# Minibinder recognition of Rhizobium ClpS

The target was the ATP-dependent Clp protease adapter protein ClpS from Rhizobium.

Target sequence: MSENTTVKPTTKAKPKLERPKLYKVILLNDDYTPREFVTIVLKSVFRMSAEAGHRVMMTAHRMGLAVVVVCAKDIAETKAKEAVDLAKEAGFPLMFITEPEE

Starting minibinder: MRPFGEKEGEDEDEEEYFEEVIIMTRAMLKFVRKNGYDEETAEEFVEEFREYFPGRRSTELIEEAVREFAEEQ

Predicted complex (target, then binder):
């Protein structure tokens, strides 16, 4: 329709600062991946401490899934892929997914 | 070694356990090589990996796998 081509304001209107959209990386439980391997992936790919990785692994075991980290979309997708790739190298079906945080 | 999703149950026999240690060590080393992590990061992976598999036999197998993997380059 119409385009604003008239006056170019010299001041920047206070931009409505939207928070960066964040994404959760979610670890899914499965019946085949050894528990130690899950913790190793959490430490190596997500840089968790041994204690934090164990807690996340146990949460996924008990609840079926666990949030691993919340971060920017590109980072979440990259880290989830790295984790799944490591599992594939070892022959395990371990799965990480991403979804928007609300 | 007990799978992630199984309820408390019987462990596999000792021979299968150590075979899995070797398989996982090699998978981790291949992953590190593919992703181009620097040497310091790669060493951290191995060191922390050993903490999950205590005992002399596991340590020896992990160290052997690391040596063999380095020679394959």
């Amino acid at each position: 329709m119409s385009e604003n081509t008239t006056v170019k304001p010299t001041t920047k209107a206070k931009p409505k600062l939207e928070r960066p959209k964040l994404y959760k990386v979610i670890l899914l439980n499965d019946d085949y991946t050894p528990r130690e391997f899950v913790t190793i992936v959490l430490k190596s790919v997500f840089r968790m401490s041994a204690e934090a990785g164990h807690r996340v692994m146990m949460t996924a075991h008990r609840m079926g899934l666990a949030v691993v980290v919340v971060c920017a979309k590109d980072i979440a997708e990259t880290k989830a892929k790295e984790a799944v790739d490591l599992a594939k190298e070892a022959g395990f079906p371990l799965m990480f997914i991403t979804e928007p945080e609300e | 070694m007990r799978p992630f999703g199984e309820k408390e149950g019987e462990d596999e026999d000792e021979e299968e356990y150590f075979e899995e240690v070797i398989i996982m060590t090699r998978a981790m080393l291949k992953f590190v090589r593919k992703n181009g992590y620097d040497e310091e990061t790669a060493e951290e992976f191995v060191e922390e990996f050993r903490e999950y598999f205590p005992g002399r036999r596991s340590t020896e197998l992990i160290e052997e796998a690391v040596r063999e993997f380095a020679e394959e380059q």

Nothing here was measured experimentally; all structures and effects on binding were predicted by computation.

## The helical face

The first round made the swap M24I in the binder's first helix, and predicted affinity was higher. The starting design had lacked a reliable pose, whereas I24 settled against target F37 and F92. A compact, branched hydrophobic side chain probably suited these aromatic rings. This design became the reference, the best so far and the basis for further swaps.

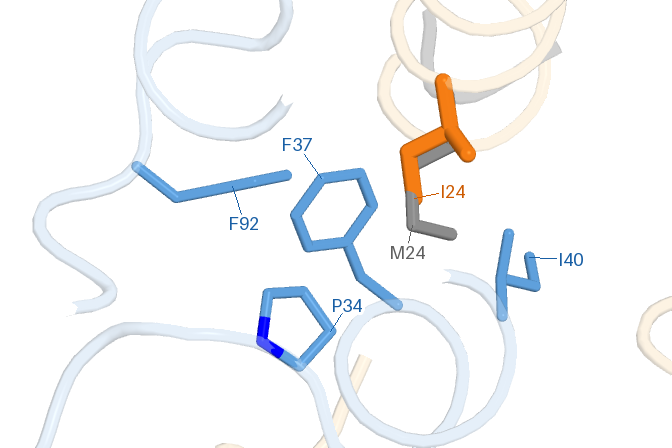
M24I near target P34, F37, I40 and F92, with the old side chain gray, the new one orange and target residues blue. These views use one predicted model apiece and draw its polar contacts as dashes; the text counts only contacts that most of the models share.

F31Y in the first helix and F45L in the second together raised predicted affinity, and both were kept. Y31 preserved the ring's packing on target V45 and L86 and added a hydrogen bond to E82, while binder L45 only grazed target S44, where phenylalanine had packed. The new bond was a plausible benefit, but neither swap was tested alone.

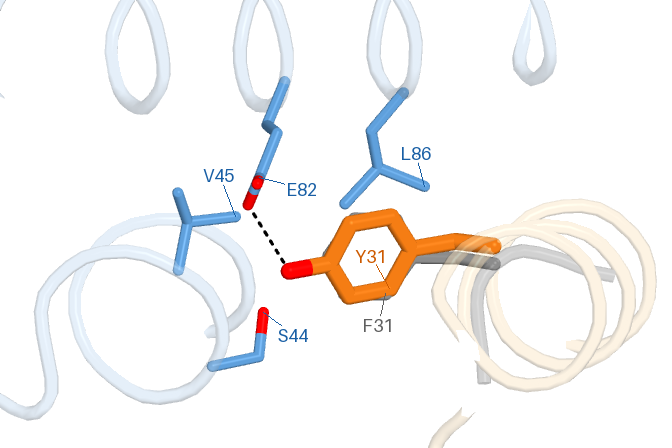
F31Y with target S44, V45, E82 and L86.

With F49M in the second helix, predicted affinity was essentially unchanged, and the reference stood. Both side chains packed on target I40, suggesting that this hydrophobic contact did not require a ring.

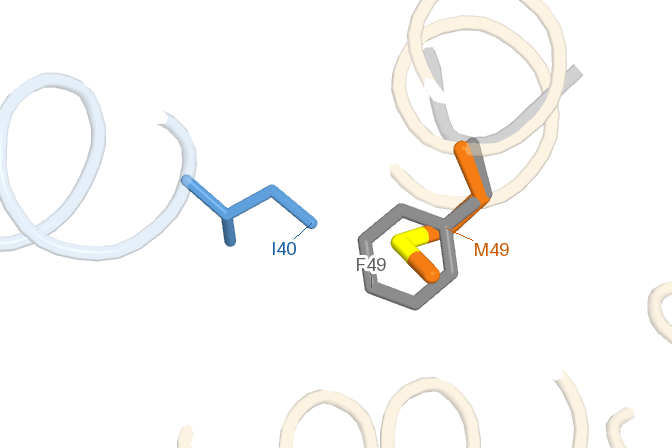
F49M beside target I40.

## The N-terminal loop and the flanking helices

F4M, in the binder's N-terminal loop, gave higher predicted affinity and a new reference. F4 had occupied a pocket that included target L27, N29, D30, V38 and M57. The pose now shifted, leaving M4 against target P34 and E36, while binder M1 reached L27 and formed backbone hydrogen bonds with N29 and D30. Binder R2 also lost an unfavorable approach to the positive target R35. Removing the phenylalanine apparently freed the pocket for the first residue.

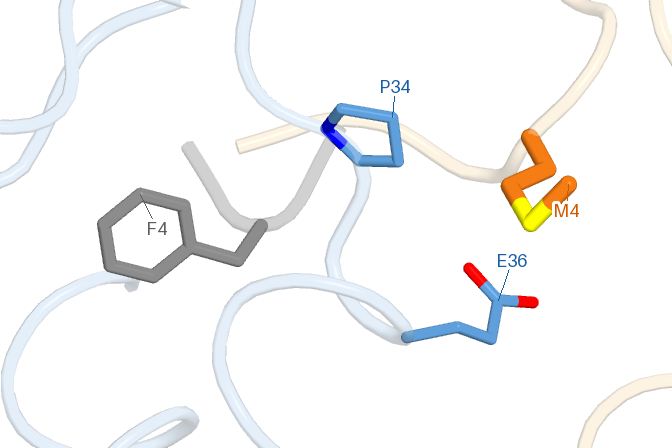
F4M near target P34 and E36, with the old binder laid onto the new pose.

The second-helix swap E48D made no appreciable difference to predicted affinity and was set aside. The shorter acid retained the salt bridge to target K43, so either length seemed adequate.

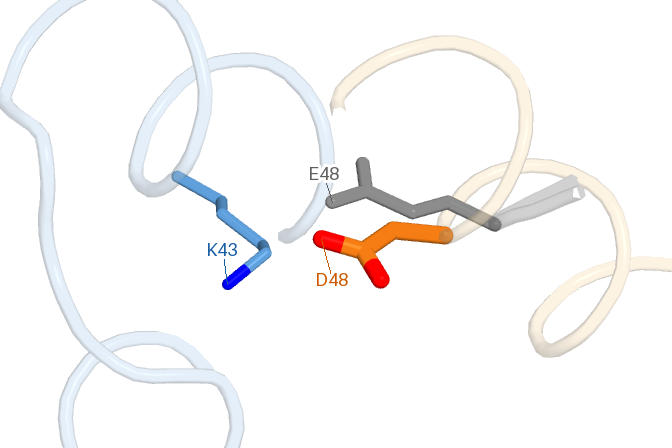
E48D beside target K43.

Pairing M1L with Y31F left predicted affinity about level, and neither was adopted in this round. L1 kept the backbone bonds to target N29 and D30, added others to R35 and H61, and packed on R35, V38, M57 and H61. F31 retained its packing on target V45 and L86 but had no hydroxyl for E82. A gain at one site may have offset a loss at the other.

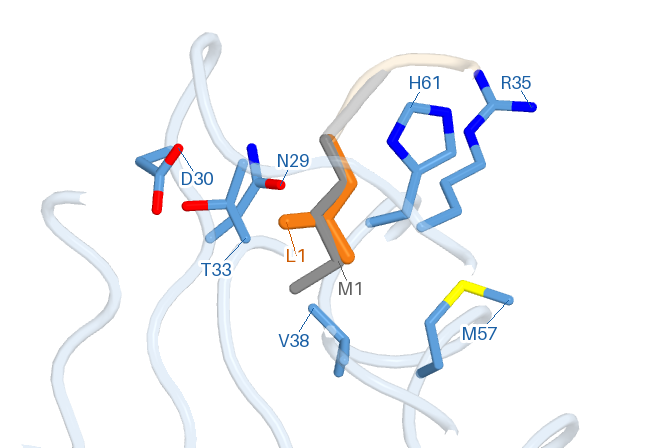
M1L among target N29, D30, T33, R35, V38, M57 and H61.

After I23R in the first helix, predicted affinity was much the same, so the reference remained. Arginine packed on target A90 as isoleucine had and added a hydrogen bond to its backbone, perhaps worth little in competition with water.

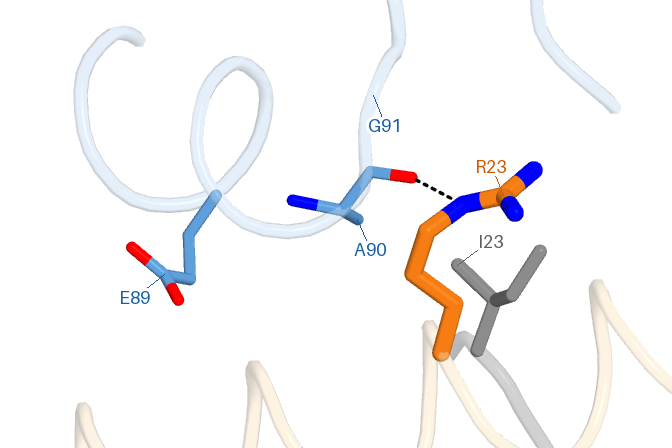
I23R near target E89, A90 and G91.

The next round combined M1L, Y52H and A70R; predicted affinity rose, and all three entered the reference. L1 again filled the pocket. In the second helix, Y52 had simply packed on target T39 and I40, whereas H52 also reached E36 and K43 and hydrogen-bonded to both. Histidine can donate and accept hydrogen bonds, which may have suited these oppositely charged neighbors. Position 70, in the third helix, made no lasting contact before or after, and binder E48 lost its salt bridge to target K43. No single swap could be credited.

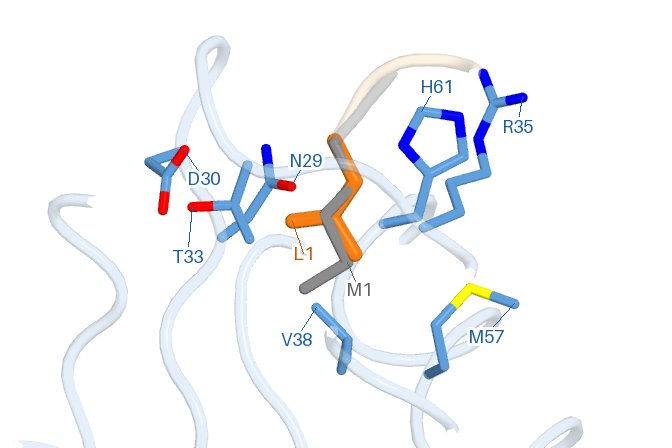
M1L with target N29, D30, T33, R35, V38, M57 and H61.

## The first helix and its surroundings

Predicted affinity fell sharply with A27Y, which was rejected. Binder A27 had lain against target E89 and A90, and the tyrosine variant had no dependable pose. The helix probably approached too closely here to accommodate a large ring.

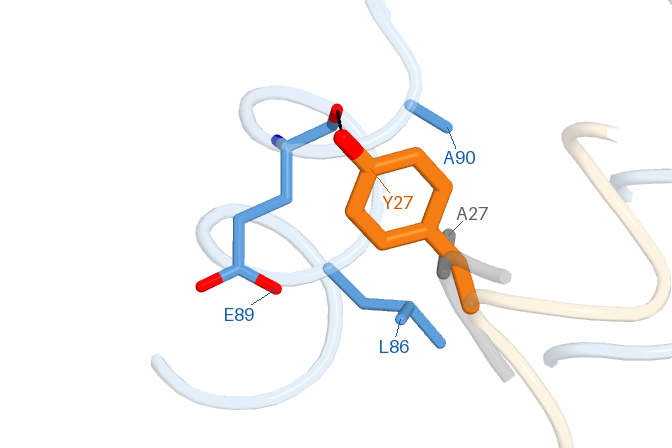
A27Y near target L86, E89 and A90.

I23M together with the loop swap Y37V lowered predicted affinity, and both were dropped. M23 only brushed target A90 and G91, and V37 lost the tyrosine's faint touch on target S44. Binder H52 also lost its hydrogen bond to target K43. The interface seemed to loosen, though the responsible swap was unclear.

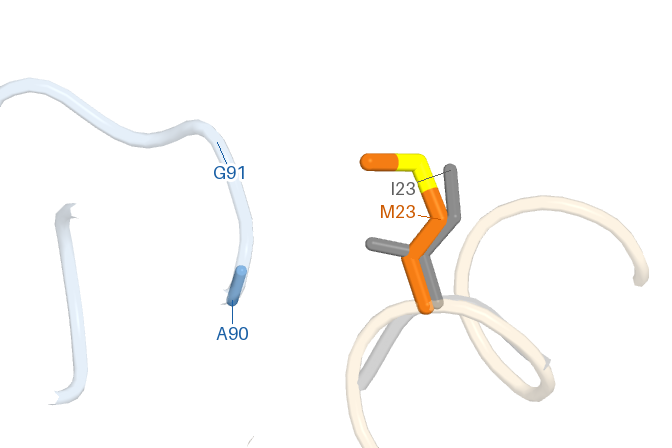
I23M beside target A90 and G91.

A round of M4I, I23Y and L45F produced much lower predicted affinity and was discarded. Locally, little looked amiss: I4 packed on target P34 and E36, Y23 packed on A90 and bonded to its backbone, and F45 still met S44. Elsewhere, binder Y31 lost its packing on target V45 and its bond to E82, and binder M28 moved from target S44 to L86. Together, the swaps may have unseated the first helix.

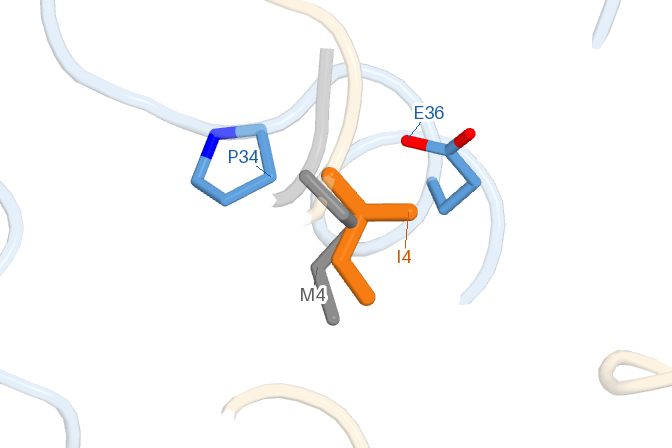
M4I near target P34 and E36.

## The pocket and the charged rim

For L1N, predicted affinity was far lower, and leucine stayed. L1 had packed on target R35, V38, M57 and H61, but N1 held no stable contact, and binder R2 lost its hold on target Y32 and T33. Since methionine and leucine both occupied this pocket, the small polar amide probably lacked the hydrophobic bulk needed to anchor the loop.

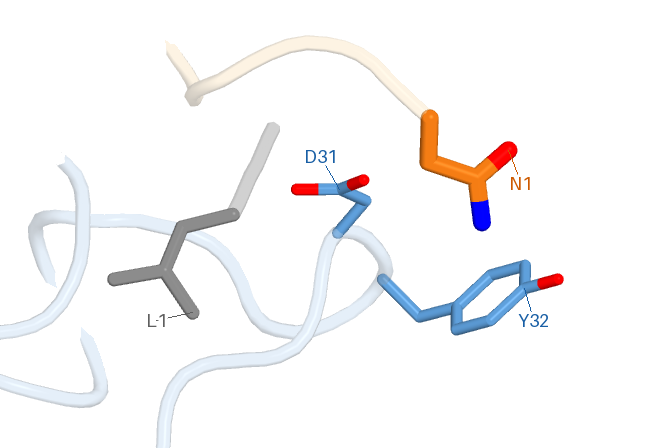
L1N with target D31 and Y32, the old binder laid onto the new pose.

E48D, tried on the updated reference, again left predicted affinity nearly unchanged and was not kept. D48 formed a salt bridge with target K43, which E48 now scarcely reached. An exposed ion pair may gain little over the hydration of its separate charges.

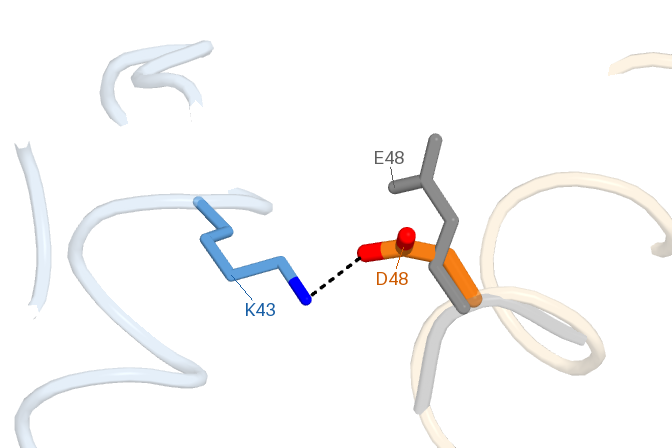
E48D and target K43.

Combining P3E with E48D also had little effect on predicted affinity, leaving the reference in place. Binder P3 had packed on target R35; E3 formed a salt bridge with it, and D48 paired with target K43. Even two added ion pairs brought no evident benefit.

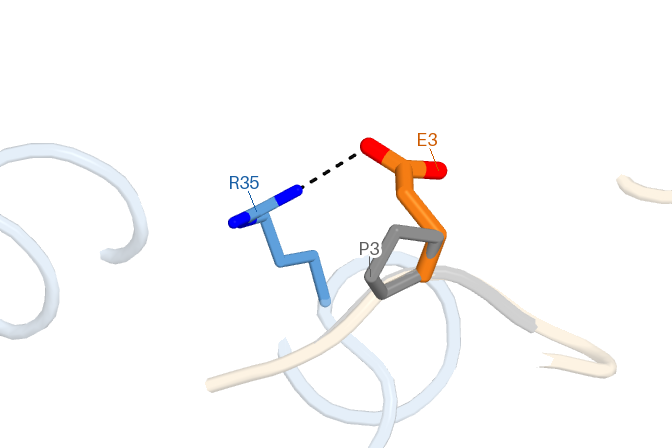
P3E beside target R35.

## The helix packing and the loop's contacts

M28L, V32A and T41E jointly caused a steep drop in predicted affinity and were abandoned. In the first helix, M28 had packed on target S44, whereas L28 met I40 and L86. Binder H52 lost its packing on target T39 and K43. Binder positions 32 and 41 had no persistent target contact in either form, so any effect there was probably indirect, perhaps through helix packing. The three effects could not be separated.

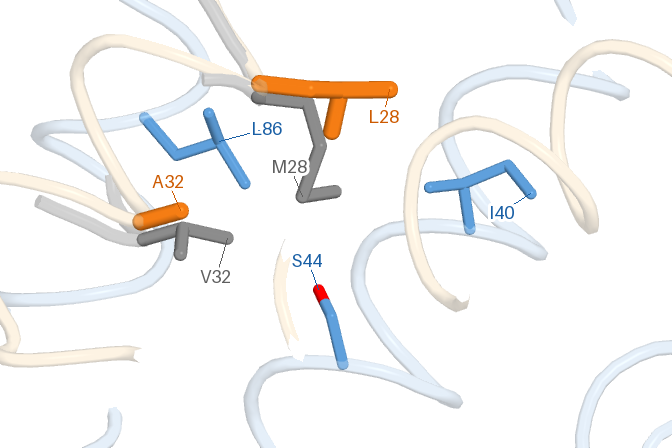
M28L and V32A with target I40, S44 and L86.

With R2A and I24V, predicted affinity was much lower, and neither was retained. No reliable pose remained. Binder R2 had packed on target Y32 and P34 and bonded to the backbone of Y32, T33 and R35, while binder I24 had rested on target F37 and F92. Both swaps shortened side chains at the interface, and either could have caused the loss.

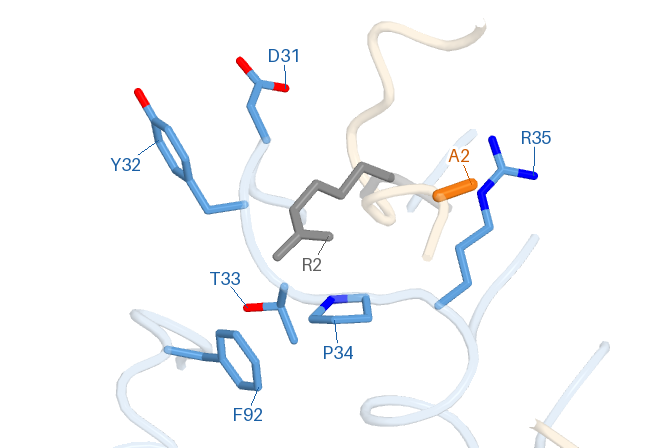
R2A among target D31, Y32, T33, P34, R35 and F92.

The pair M4N and E20R reduced predicted affinity greatly and was not carried forward. N4 still packed on target P34 and added a bond to the E36 backbone, while R20, in the first helix, packed on target F92, which E20 had barely reached. However, binder R2 lost its contact with target P34 and its bond to Y32. A disturbed loop was one possibility, but the contacts did not fully explain so large a drop.

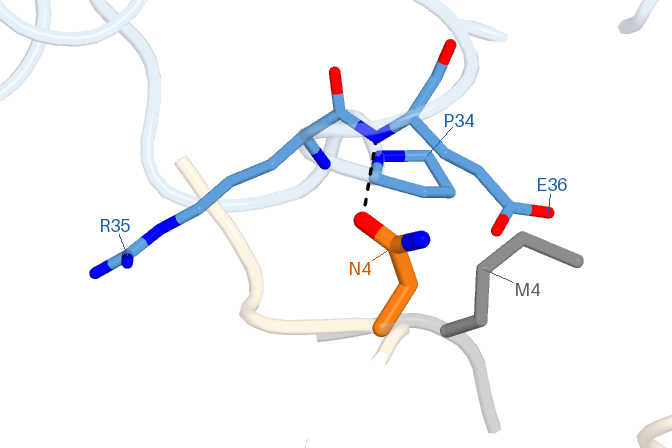
M4N near target P34, R35 and E36.

P3E alone yielded about the same predicted affinity, so proline remained. Glutamate preserved the packing on target R35 and added a salt bridge, whose benefit may have been offset by greater loop flexibility.

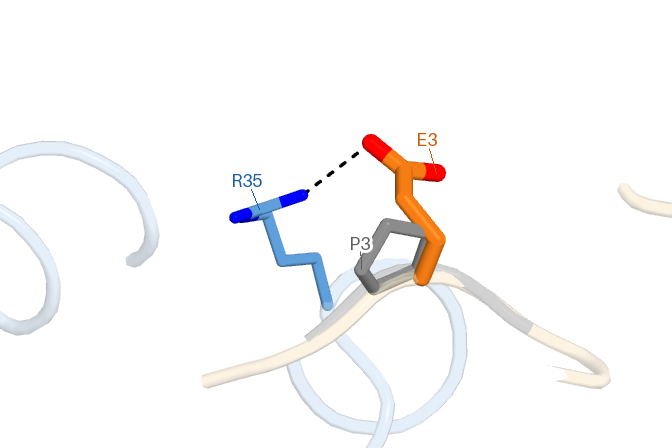
P3E and target R35.

When P3E was joined by N35E and F49I, predicted affinity barely moved, and the reference held. E3 again paired with target R35. Binder E35, replacing a marginal first-helix contact, packed against target E82 despite their like charges. I49 gave up the phenylalanine's contact with target I40, and binder H52 lost target K43. These changes were either minor or mutually compensating.

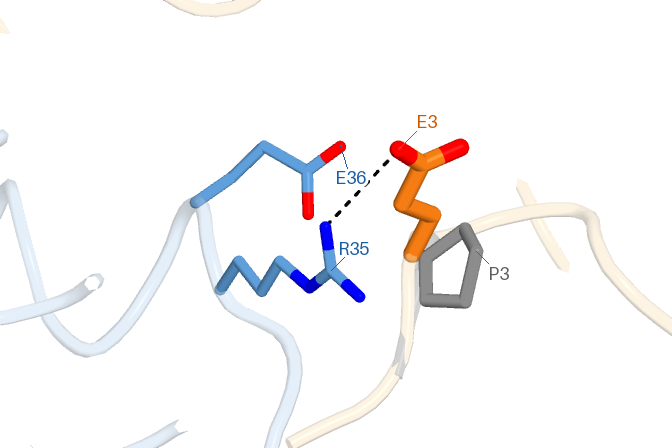
P3E near target R35 and E36.

## The complete interface

The best design came from the eighth round and carried M1L, F4M, M24I, F31Y, F45L, Y52H and A70R. Its predicted affinity was far higher than that of the starting design, and its interface was modelled with confidence.

Final minibinder: LRPMGEKEGEDEDEEEYFEEVIIITRAMLKYVRKNGYDEETAEELVEEFREHFPGRRSTELIEEAVREFREEQ

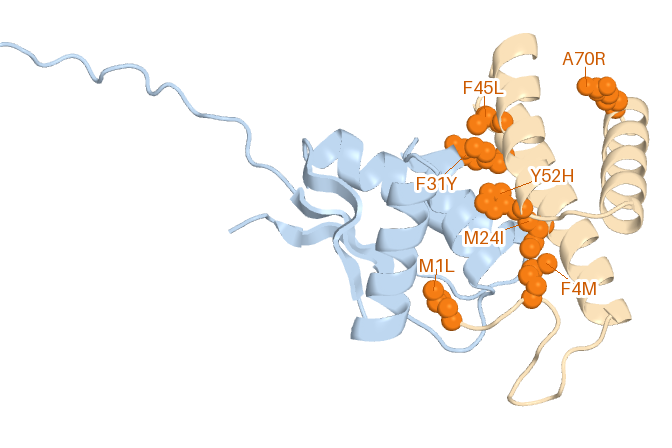
The final complex, with the target pale blue, the binder pale orange and side chains that differ from the start shown as orange spheres.

The predictions favored a hydrophobic first residue, leucine or methionine, in the pocket lined by target V38 and M57, with its backbone bonded to N29 and D30. Binder R2 extended this grip along target residues 32 to 35, and methionine at position 4 was preferred to a phenylalanine that appeared to compete for the pocket.

On the helices, the favored arrangement placed binder I24 against target F37 and F92, a small residue at 27 against E89 and A90, and Y31 on V45 and L86 with its hydroxyl toward E82. Binder M28 and L45 met target S44, K30 paired with target E89, and H52 bridged target E36 and K43, although their individual contributions were not isolated. Binder positions 3, 48 and 49 tolerated the alternatives tried, and extra salt bridges offered no clear predicted gain.

The clearest things to avoid were a small polar residue at binder position 1 and a bulky ring at 27. Shortening R2 and I24 together was also strongly disfavored, and the other combined swaps suggested caution about replacing M4 or M28.